A phenylalanine near the target's C-terminus lies where both helices of a 78-residue minibinder meet it, at the heart of a largely hydrophobic site. The target is a DNA-binding transcriptional regulator with an XRE-family HTH domain, from Eubacteriales. All structures here are computed, so every effect on binding is a prediction, not a measurement.

Target sequence: MMMDFAGRLKRLRIEKGYSQATLAKKITDAGQKPGEASIAKYENGRIYPNLQTAACMADCFGVSIDYLACGEKAAVVSVDGLTDEQINLMTELTRALRQQNKGRRGNPKSTPTPERQELVFKRVAQFLK

Starting binder: SGIERERRRLERRLQEHENKVAILKTVLRILAQFYSNNAAAGNRATMAEIRRLTARITPVLRESTRQAAETARQIAAL

The two are predicted to dock like this:
């Protein structure tokens, strides 16, 4: 059973000794734009950060984005517990997220190319088979 | 012991279901972001494909969640 993103975010922030304002400042200094009120909404589960902001948070906490998003056991940083189909799907999702992150400061909400999205869709369809 | 062997078997099954649940939840969140971005771009064909995939994922996620809960109950019954 995994703690959800909101609970994990709050726990990690508290473990690092950051206030919500301090975390917001660190993320803003790294080029993202959530305000302090957004941090509170993420921690209450009202909204979810974009992938660039989540990656920035993971960096601030010294964890992988997979851990932040999915939790400790499914942190799946170990592939030993995953099937080949699961690994293939996560690989394409990761590539799409990296492409989205590269799109970046001038356009933080860019979407992956149509070709990258199609690869993600194909892997999802294979996983569901 | 036979009970210990059965517990390990069930724990492996539980982990497999939980991994599948976690992956499908992540997929749904990323597809929702793709949907939002494609809606902003007016890309209706991609939005329709995302809707179709999401509809296929939802019952699989529900079933995997049910299987995880059932496996957890079986472990608790040992």
């Amino acid at each position: 059973m995994m703690m959800d993103f909101a609970g994990r975010l709050k726990r990690l922030r508290i473990e690092k000794g950051y206030s919500q304002a301090t975390l917001a400042k660190k993320i803003t200094d790294a080029g993202q734009k959530p305000g302090e009120a957004s941090i509170a909404k993420y921690e209450n589960g009202r909204i979810y950060p974009n992938l660039q902001t989540a990656a920035c948070m993971a960096d601030c906490f010294g964890v992988s984005i997979d851990y932040l998003a999915c939790g400790e056991k499914a942190a799946v940083v170990s592939v030993d517990g995953l099937t080949d189909e699961q690994i293939n799907l996560m690989t394409e999702l990761t590539r799409a997220l990296r492409q989205q992150n590269k799109g970046r400061r001038g356009n933080p909400k860019s979407t992956p190319t149509p070709e990258r999205q199609e690869l993600v869709f194909k892997r999802v369809a294979q996983f569901l088979k | 012991s036979g009970i210990e062997r059965e517990r390990r078997r069930l724990e492996r099954r539980l982990q497999e279901h939980e991994n599948k649940v976690a992956i499908l939840k992540t997929v749904l969140r990323i597809l929702a972001q793709f949907y939002s971005n494609n809606a902003a771009a007016g890309n209706r064909a991609t939005m329709a494909e995302i809707r179709r995939l999401t509809a296929r994922i939802t019952p699989v996620l529900r079933e995997s969640t049910r299987q995880a809960a059932e496996t957890a109950r079986q472990i608790a019954a040992l």

In the starting model, the binder's first helix runs from target G81 and L82, along L89, L93 and L97, to the loop at T111 and P112. Its second helix lies against that phenylalanine, F121, and against target V124 and L128. Each round mutates the running best, initially this design, and is judged against it.

Round 1 combines Q33Y on the first helix with E49R on the second, and predicted affinity rises. Binder Q33 only grazes target Q100, whereas tyrosine rests against Q100 and P112 and hydrogen-bonds to the backbone of S110. Arginine keeps position 49 on target F121 and adds a salt bridge to E118. Either mutation could account for the gain, and both enter the running best.

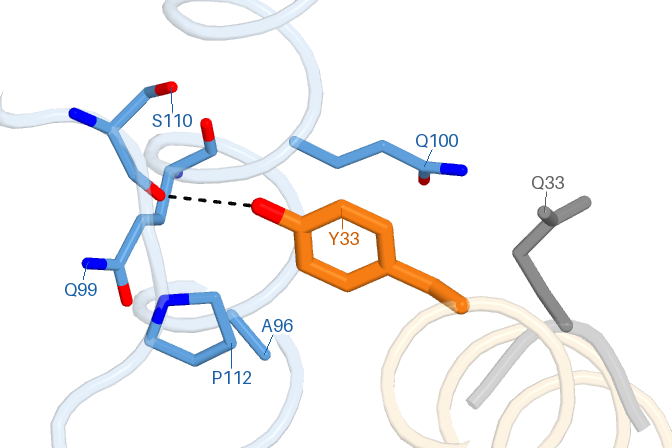
Q33Y near target A96, Q99, Q100, S110 and P112, with the old side chain gray, the new one orange and target residues blue. Dashes in these pictures mark polar contacts in a single prediction; some don't hold up in repeat predictions, and the text doesn't count them.

Round 2 pairs F34V with N37Y on the first helix, and predicted affinity falls sharply. Beforehand, binder F34 nestles among target A96, P112, Q117, V120 and F121, while N37 touches P112. The variant cannot be placed reliably on the target, so its contacts are unknown. Losing the phenyl ring is a plausible cause, but this round cannot separate the mutations, and both are dropped.

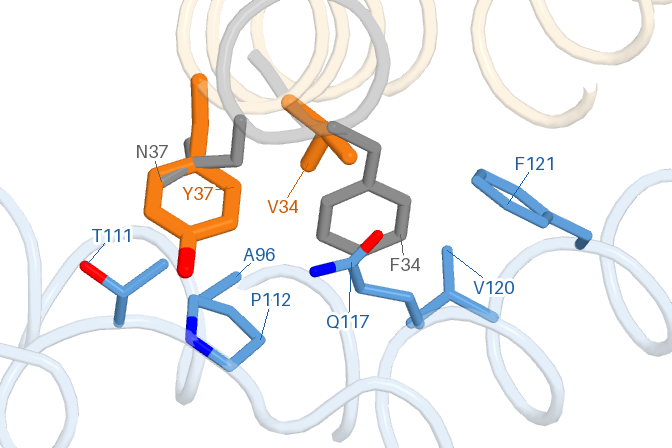
F34V and N37Y with target A96, T111, P112, Q117, V120 and F121.

In round 3, the reversal R49E is predicted to be deleterious. Both side chains lie against target F121, but glutamate replaces the salt bridge to E118 with two negative charges close together. Since binder Y33 is unchanged, arginine appears to contribute in its own right, probably through its charge. R49 stays.

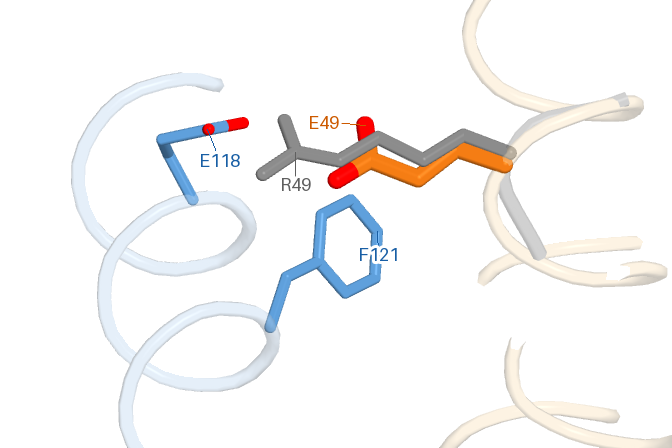
R49E beside target E118 and F121.

Round 4 makes L24S on the first helix, and predicted affinity rises. Leucine presses on target F127, which serine hardly reaches. Binder I57 and V60 now meet that ring, while K20 leaves it and V60 loses target L128. A smaller residue may let the second helix settle against F127, showing how giving up a hydrophobic contact can pay off elsewhere. S24 is carried forward.

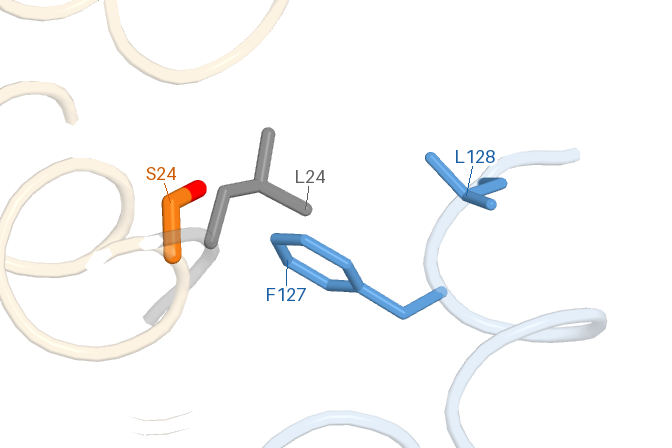
L24S beside target F127 and L128.

Round 5 tests I50Y on the second helix, which is predicted to be strongly deleterious. Isoleucine sits against target F121, and the tyrosine variant yields no dependable model of the complex. The larger ring may be hard to accommodate among its present neighbors, though there are no new contacts to confirm this. The running best keeps I50.

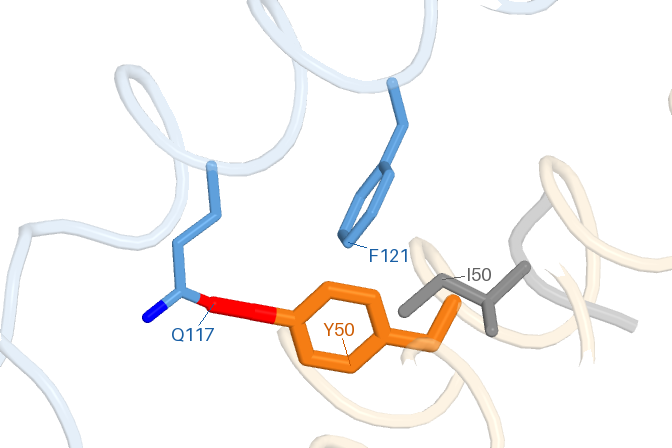
I50Y with target Q117 and F121.

With I30V in round 6, predicted affinity rises. Valine is one carbon smaller, yet touches the same target residues from the first helix: L93, A96 and L97. Nearby, binder T26 picks up target M90 and binder V27 loses L89. The contacts do not clearly explain the gain, although less bulk may let the helices fit more comfortably. V30 joins the running best.

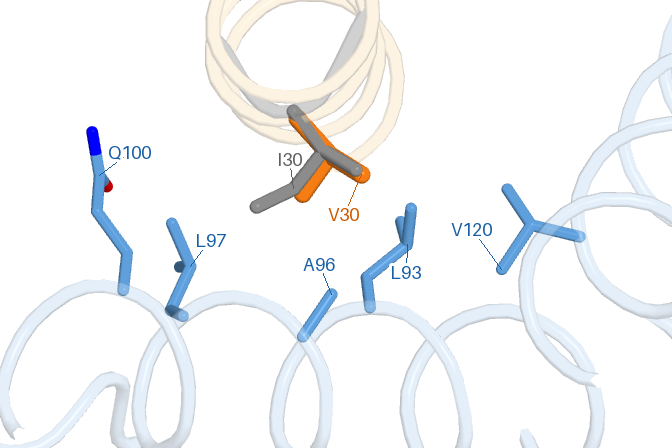
I30V among target L93, A96, L97, Q100 and V120.

Round 7 tries F34V alone, and predicted affinity falls steeply. Valine still reaches target Q117 and F121, but loses the phenylalanine's contacts with A96, P112 and V120. A short branched side chain apparently cannot span this pocket between the target's helices and loop. This mutation could by itself explain round 2, so the effect of N37Y remains unknown. F34 is retained.

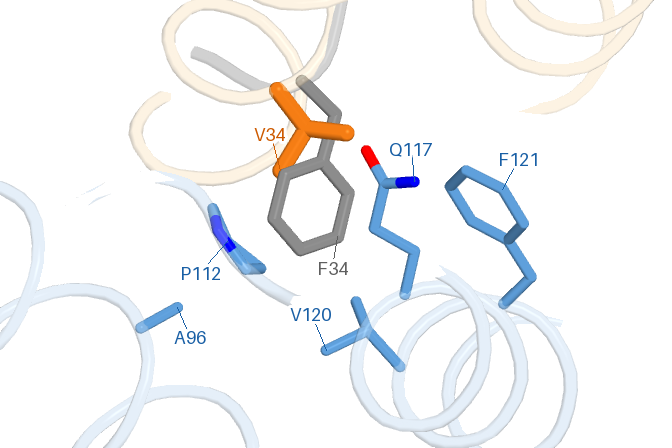
F34V among target A96, P112, Q117, V120 and F121.

Round 8 introduces F34W and R49Y, a pair predicted to be strongly deleterious. No trustworthy bound arrangement emerges. Tryptophan may crowd the pocket that binder F34 fills, and tyrosine lacks the charge that pairs R49 with target E118, but the loss cannot be assigned to either one. Neither is kept.

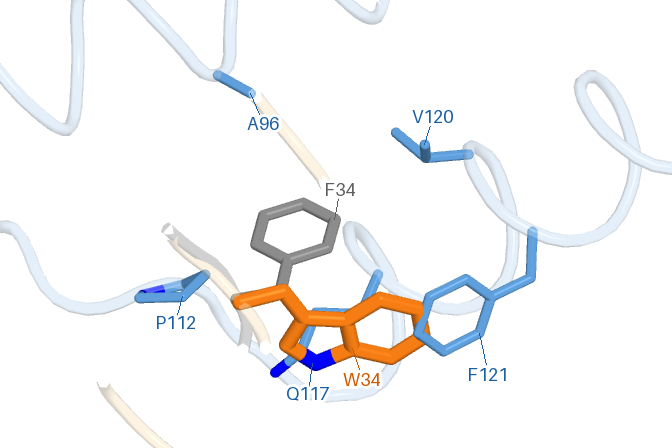
F34W, with the variant laid onto the earlier design's pose, among target A96, P112, Q117, V120 and F121.

In round 9, V27I and Y33W on the first helix are together predicted to be neutral. Isoleucine keeps valine's contacts with target L93 and V124 and adds L89 and F127. Tryptophan spreads beyond target Q100 and P112 to A96, Q99, S110 and T111, but lacks tyrosine's backbone hydrogen bond. Touching more of the target need not raise predicted affinity, and the two mutations might also offset each other. The running best is unchanged.

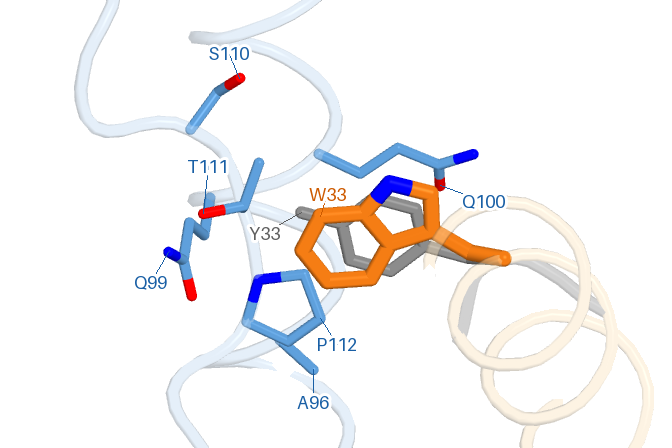
Y33W with target A96, Q99, Q100, S110, T111 and P112.

Round 10 brings N37L to the first helix and I57T to the second, and predicted affinity rises. Leucine meets target P112 as asparagine does, and may suit the nonpolar proline ring better. Binder I57 lies against target V124, F127 and L128, whereas threonine only brushes V124 and L128. Meanwhile binder V60 regains L128, and Y33 loses its hydrogen bond to target S110. Both mutations are carried forward, with their separate contributions unresolved.

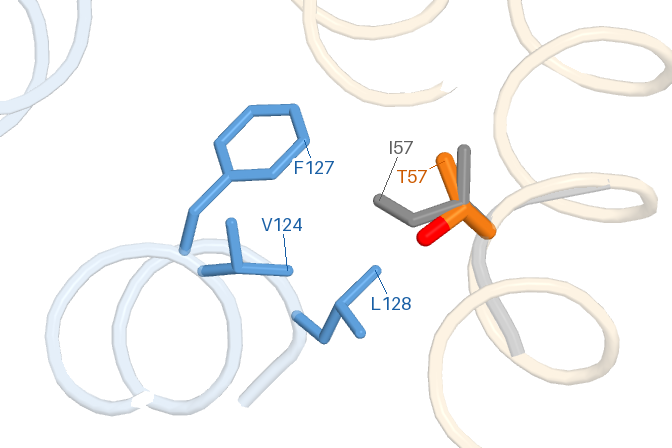
I57T beside target V124, F127 and L128.

Round 11 makes N38H, toward the end of the first helix, and predicted affinity holds roughly steady. Histidine hydrogen-bonds to target Q117 just as asparagine does, while binder L37 slips off target P112. Either polar side chain seems able to do this job, and N38 remains.

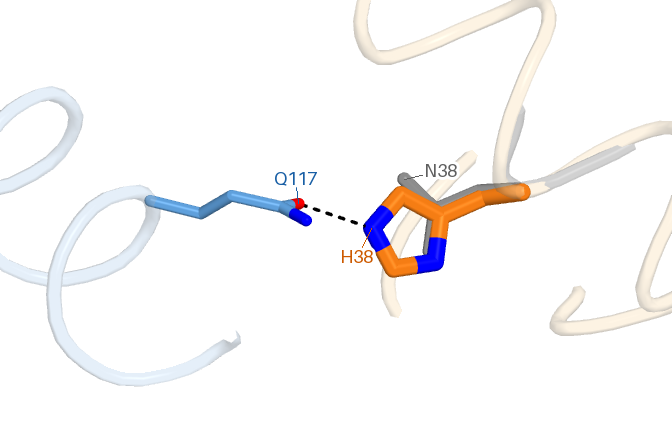
N38H and target Q117, with the old binder laid onto the new pose.

The reversal V30I in round 12 is predicted to be deleterious. Both residues contact target L93, A96 and L97, so a change of partners does not explain it. The result does agree with round 6, suggesting a space that fits valine more closely than isoleucine. V30 stays.

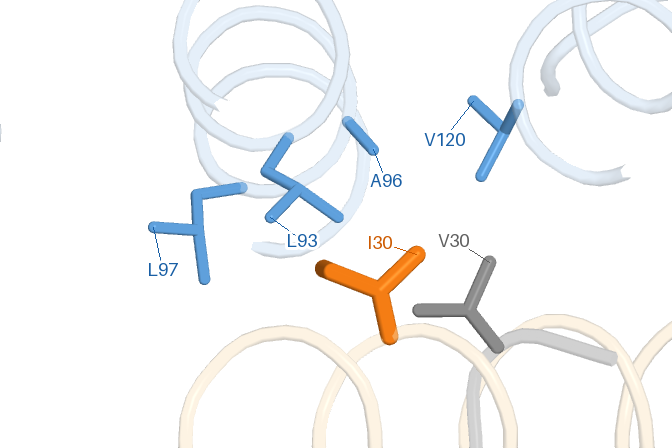
V30I among target L93, A96, L97 and V120.

In round 13, R29Q on the first helix is predicted to be neutral. Glutamine leans on target L97 as arginine does, and binder V60 loses target L128. The L97 contact probably uses the hydrocarbon stem that both side chains share, with little need for a charge. The running best keeps R29.

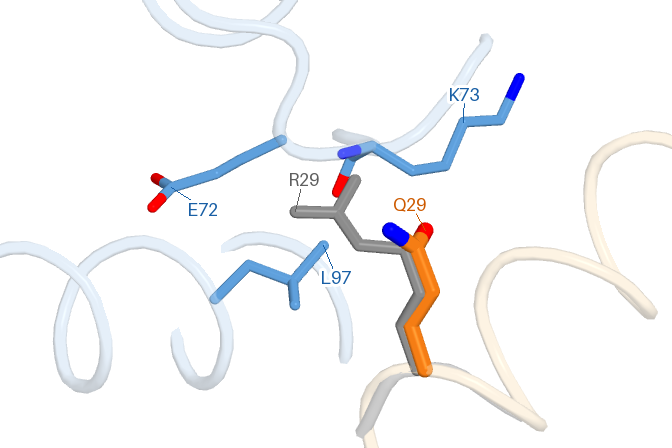
R29Q near target E72, K73 and L97, with the old binder laid onto the new pose.

Round 14 tests V30F, and predicted affinity falls by a large margin. Phenylalanine keeps target L93 and L97 but loses A96, and the binder shifts on the target. Binder I23, V27 and R29 come away from target L89, L93 and L97, respectively, while L37 gains T111. The ring seems to wedge the helices apart, consistent with the milder penalty for isoleucine. The mutation is discarded.

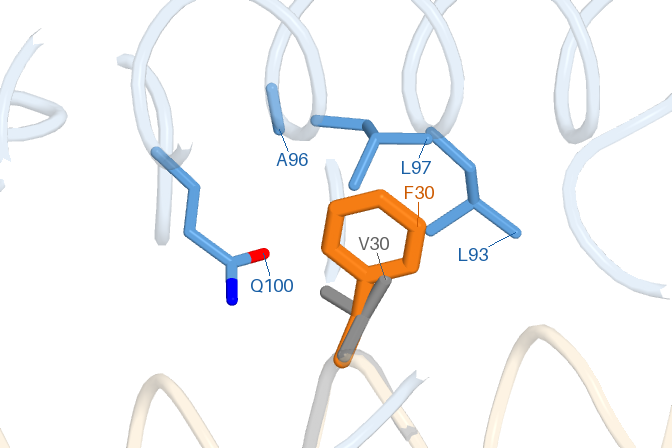
V30F near target L93, A96, L97 and Q100, with the old binder laid onto the new pose.

Round 15 combines F34W with I50Y, and predicted affinity falls. Compared with phenylalanine, tryptophan gains target R116 and loses F121. Tyrosine keeps position 50 on F121 and adds a hydrogen bond to target Q117. Elsewhere, binder L37 and T57 gain contacts, but I23, L31 and Y33 lose target L89, F121 and P112, respectively. The penalty is milder than for I50Y alone, so the cost of a large ring may depend on its neighbors, although the running best has also changed since round 5. Neither mutation is adopted.

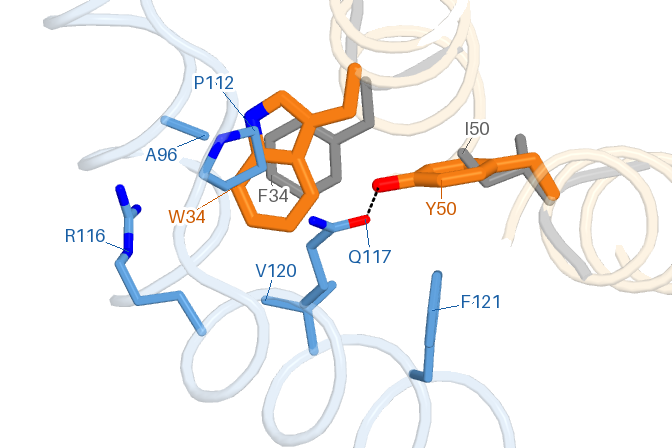
F34W and I50Y among target A96, P112, R116, Q117, V120 and F121, with the old binder laid onto the new pose.

In round 16, S24M is predicted to be deleterious. Methionine restores the contact with target F127 that serine scarcely makes, and binder L53 gains target A125. Leucine and methionine both reach F127 and both fare worse than serine, suggesting that bulk here hinders the surrounding fit. S24 is kept.

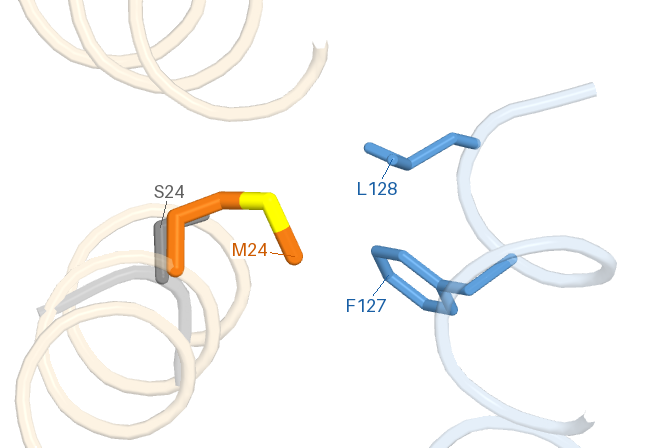
S24M beside target F127 and L128, with the old binder laid onto the new pose.

The best design overall is the one from round 10. It carries L24S, I30V, Q33Y, N37L, E49R and I57T, and its predicted affinity is far higher than that of the start.

Final binder: SGIERERRRLERRLQEHENKVAISKTVLRVLAYFYSLNAAAGNRATMARIRRLTARTTPVLRESTRQAAETARQIAAL

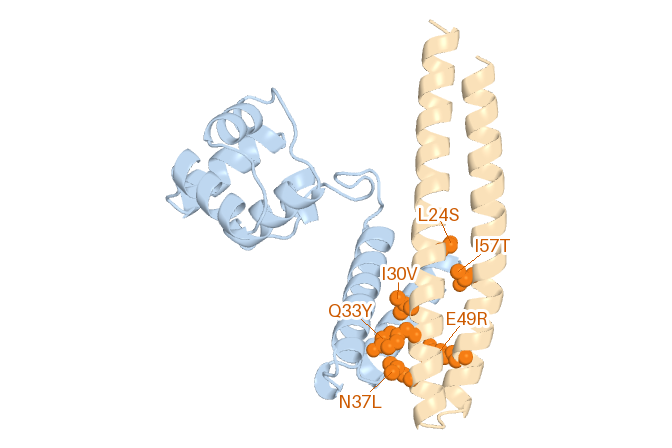
The whole final complex, with the target pale blue, the binder pale orange and side chains that differ from the start as orange spheres.

Against this target, the predictions favor a hydrophobic face with closely matched side-chain sizes. Binder position 34 does best with phenylalanine, which fills the pocket formed by target A96, P112, Q117, V120 and F121. Binder L31, T46, I50 and L53 gather around F121, while I23, T26 and V27 cover the target helix from Q86 to L93, and R56 and V60 cover L128. Among the residues tried, the models prefer compact valine at binder position 30, small serine at 24, and positively charged arginine at 49, opposite target E118.

Around that core, the favored design has an aromatic residue at 33 and a hydrogen-bonding partner for target Q117 at 38, while L37 and T57 are supported only as a pair. Binder positions 29 and 38 each tolerate another polar residue. The predictions argue against a negative charge at 49, side chains larger than valine at 30, long hydrophobic ones at 24, tyrosine at 50 and shrinking F34 to valine. Tryptophan at 34 is also disfavored in both combinations tried, though its effect alone is unknown.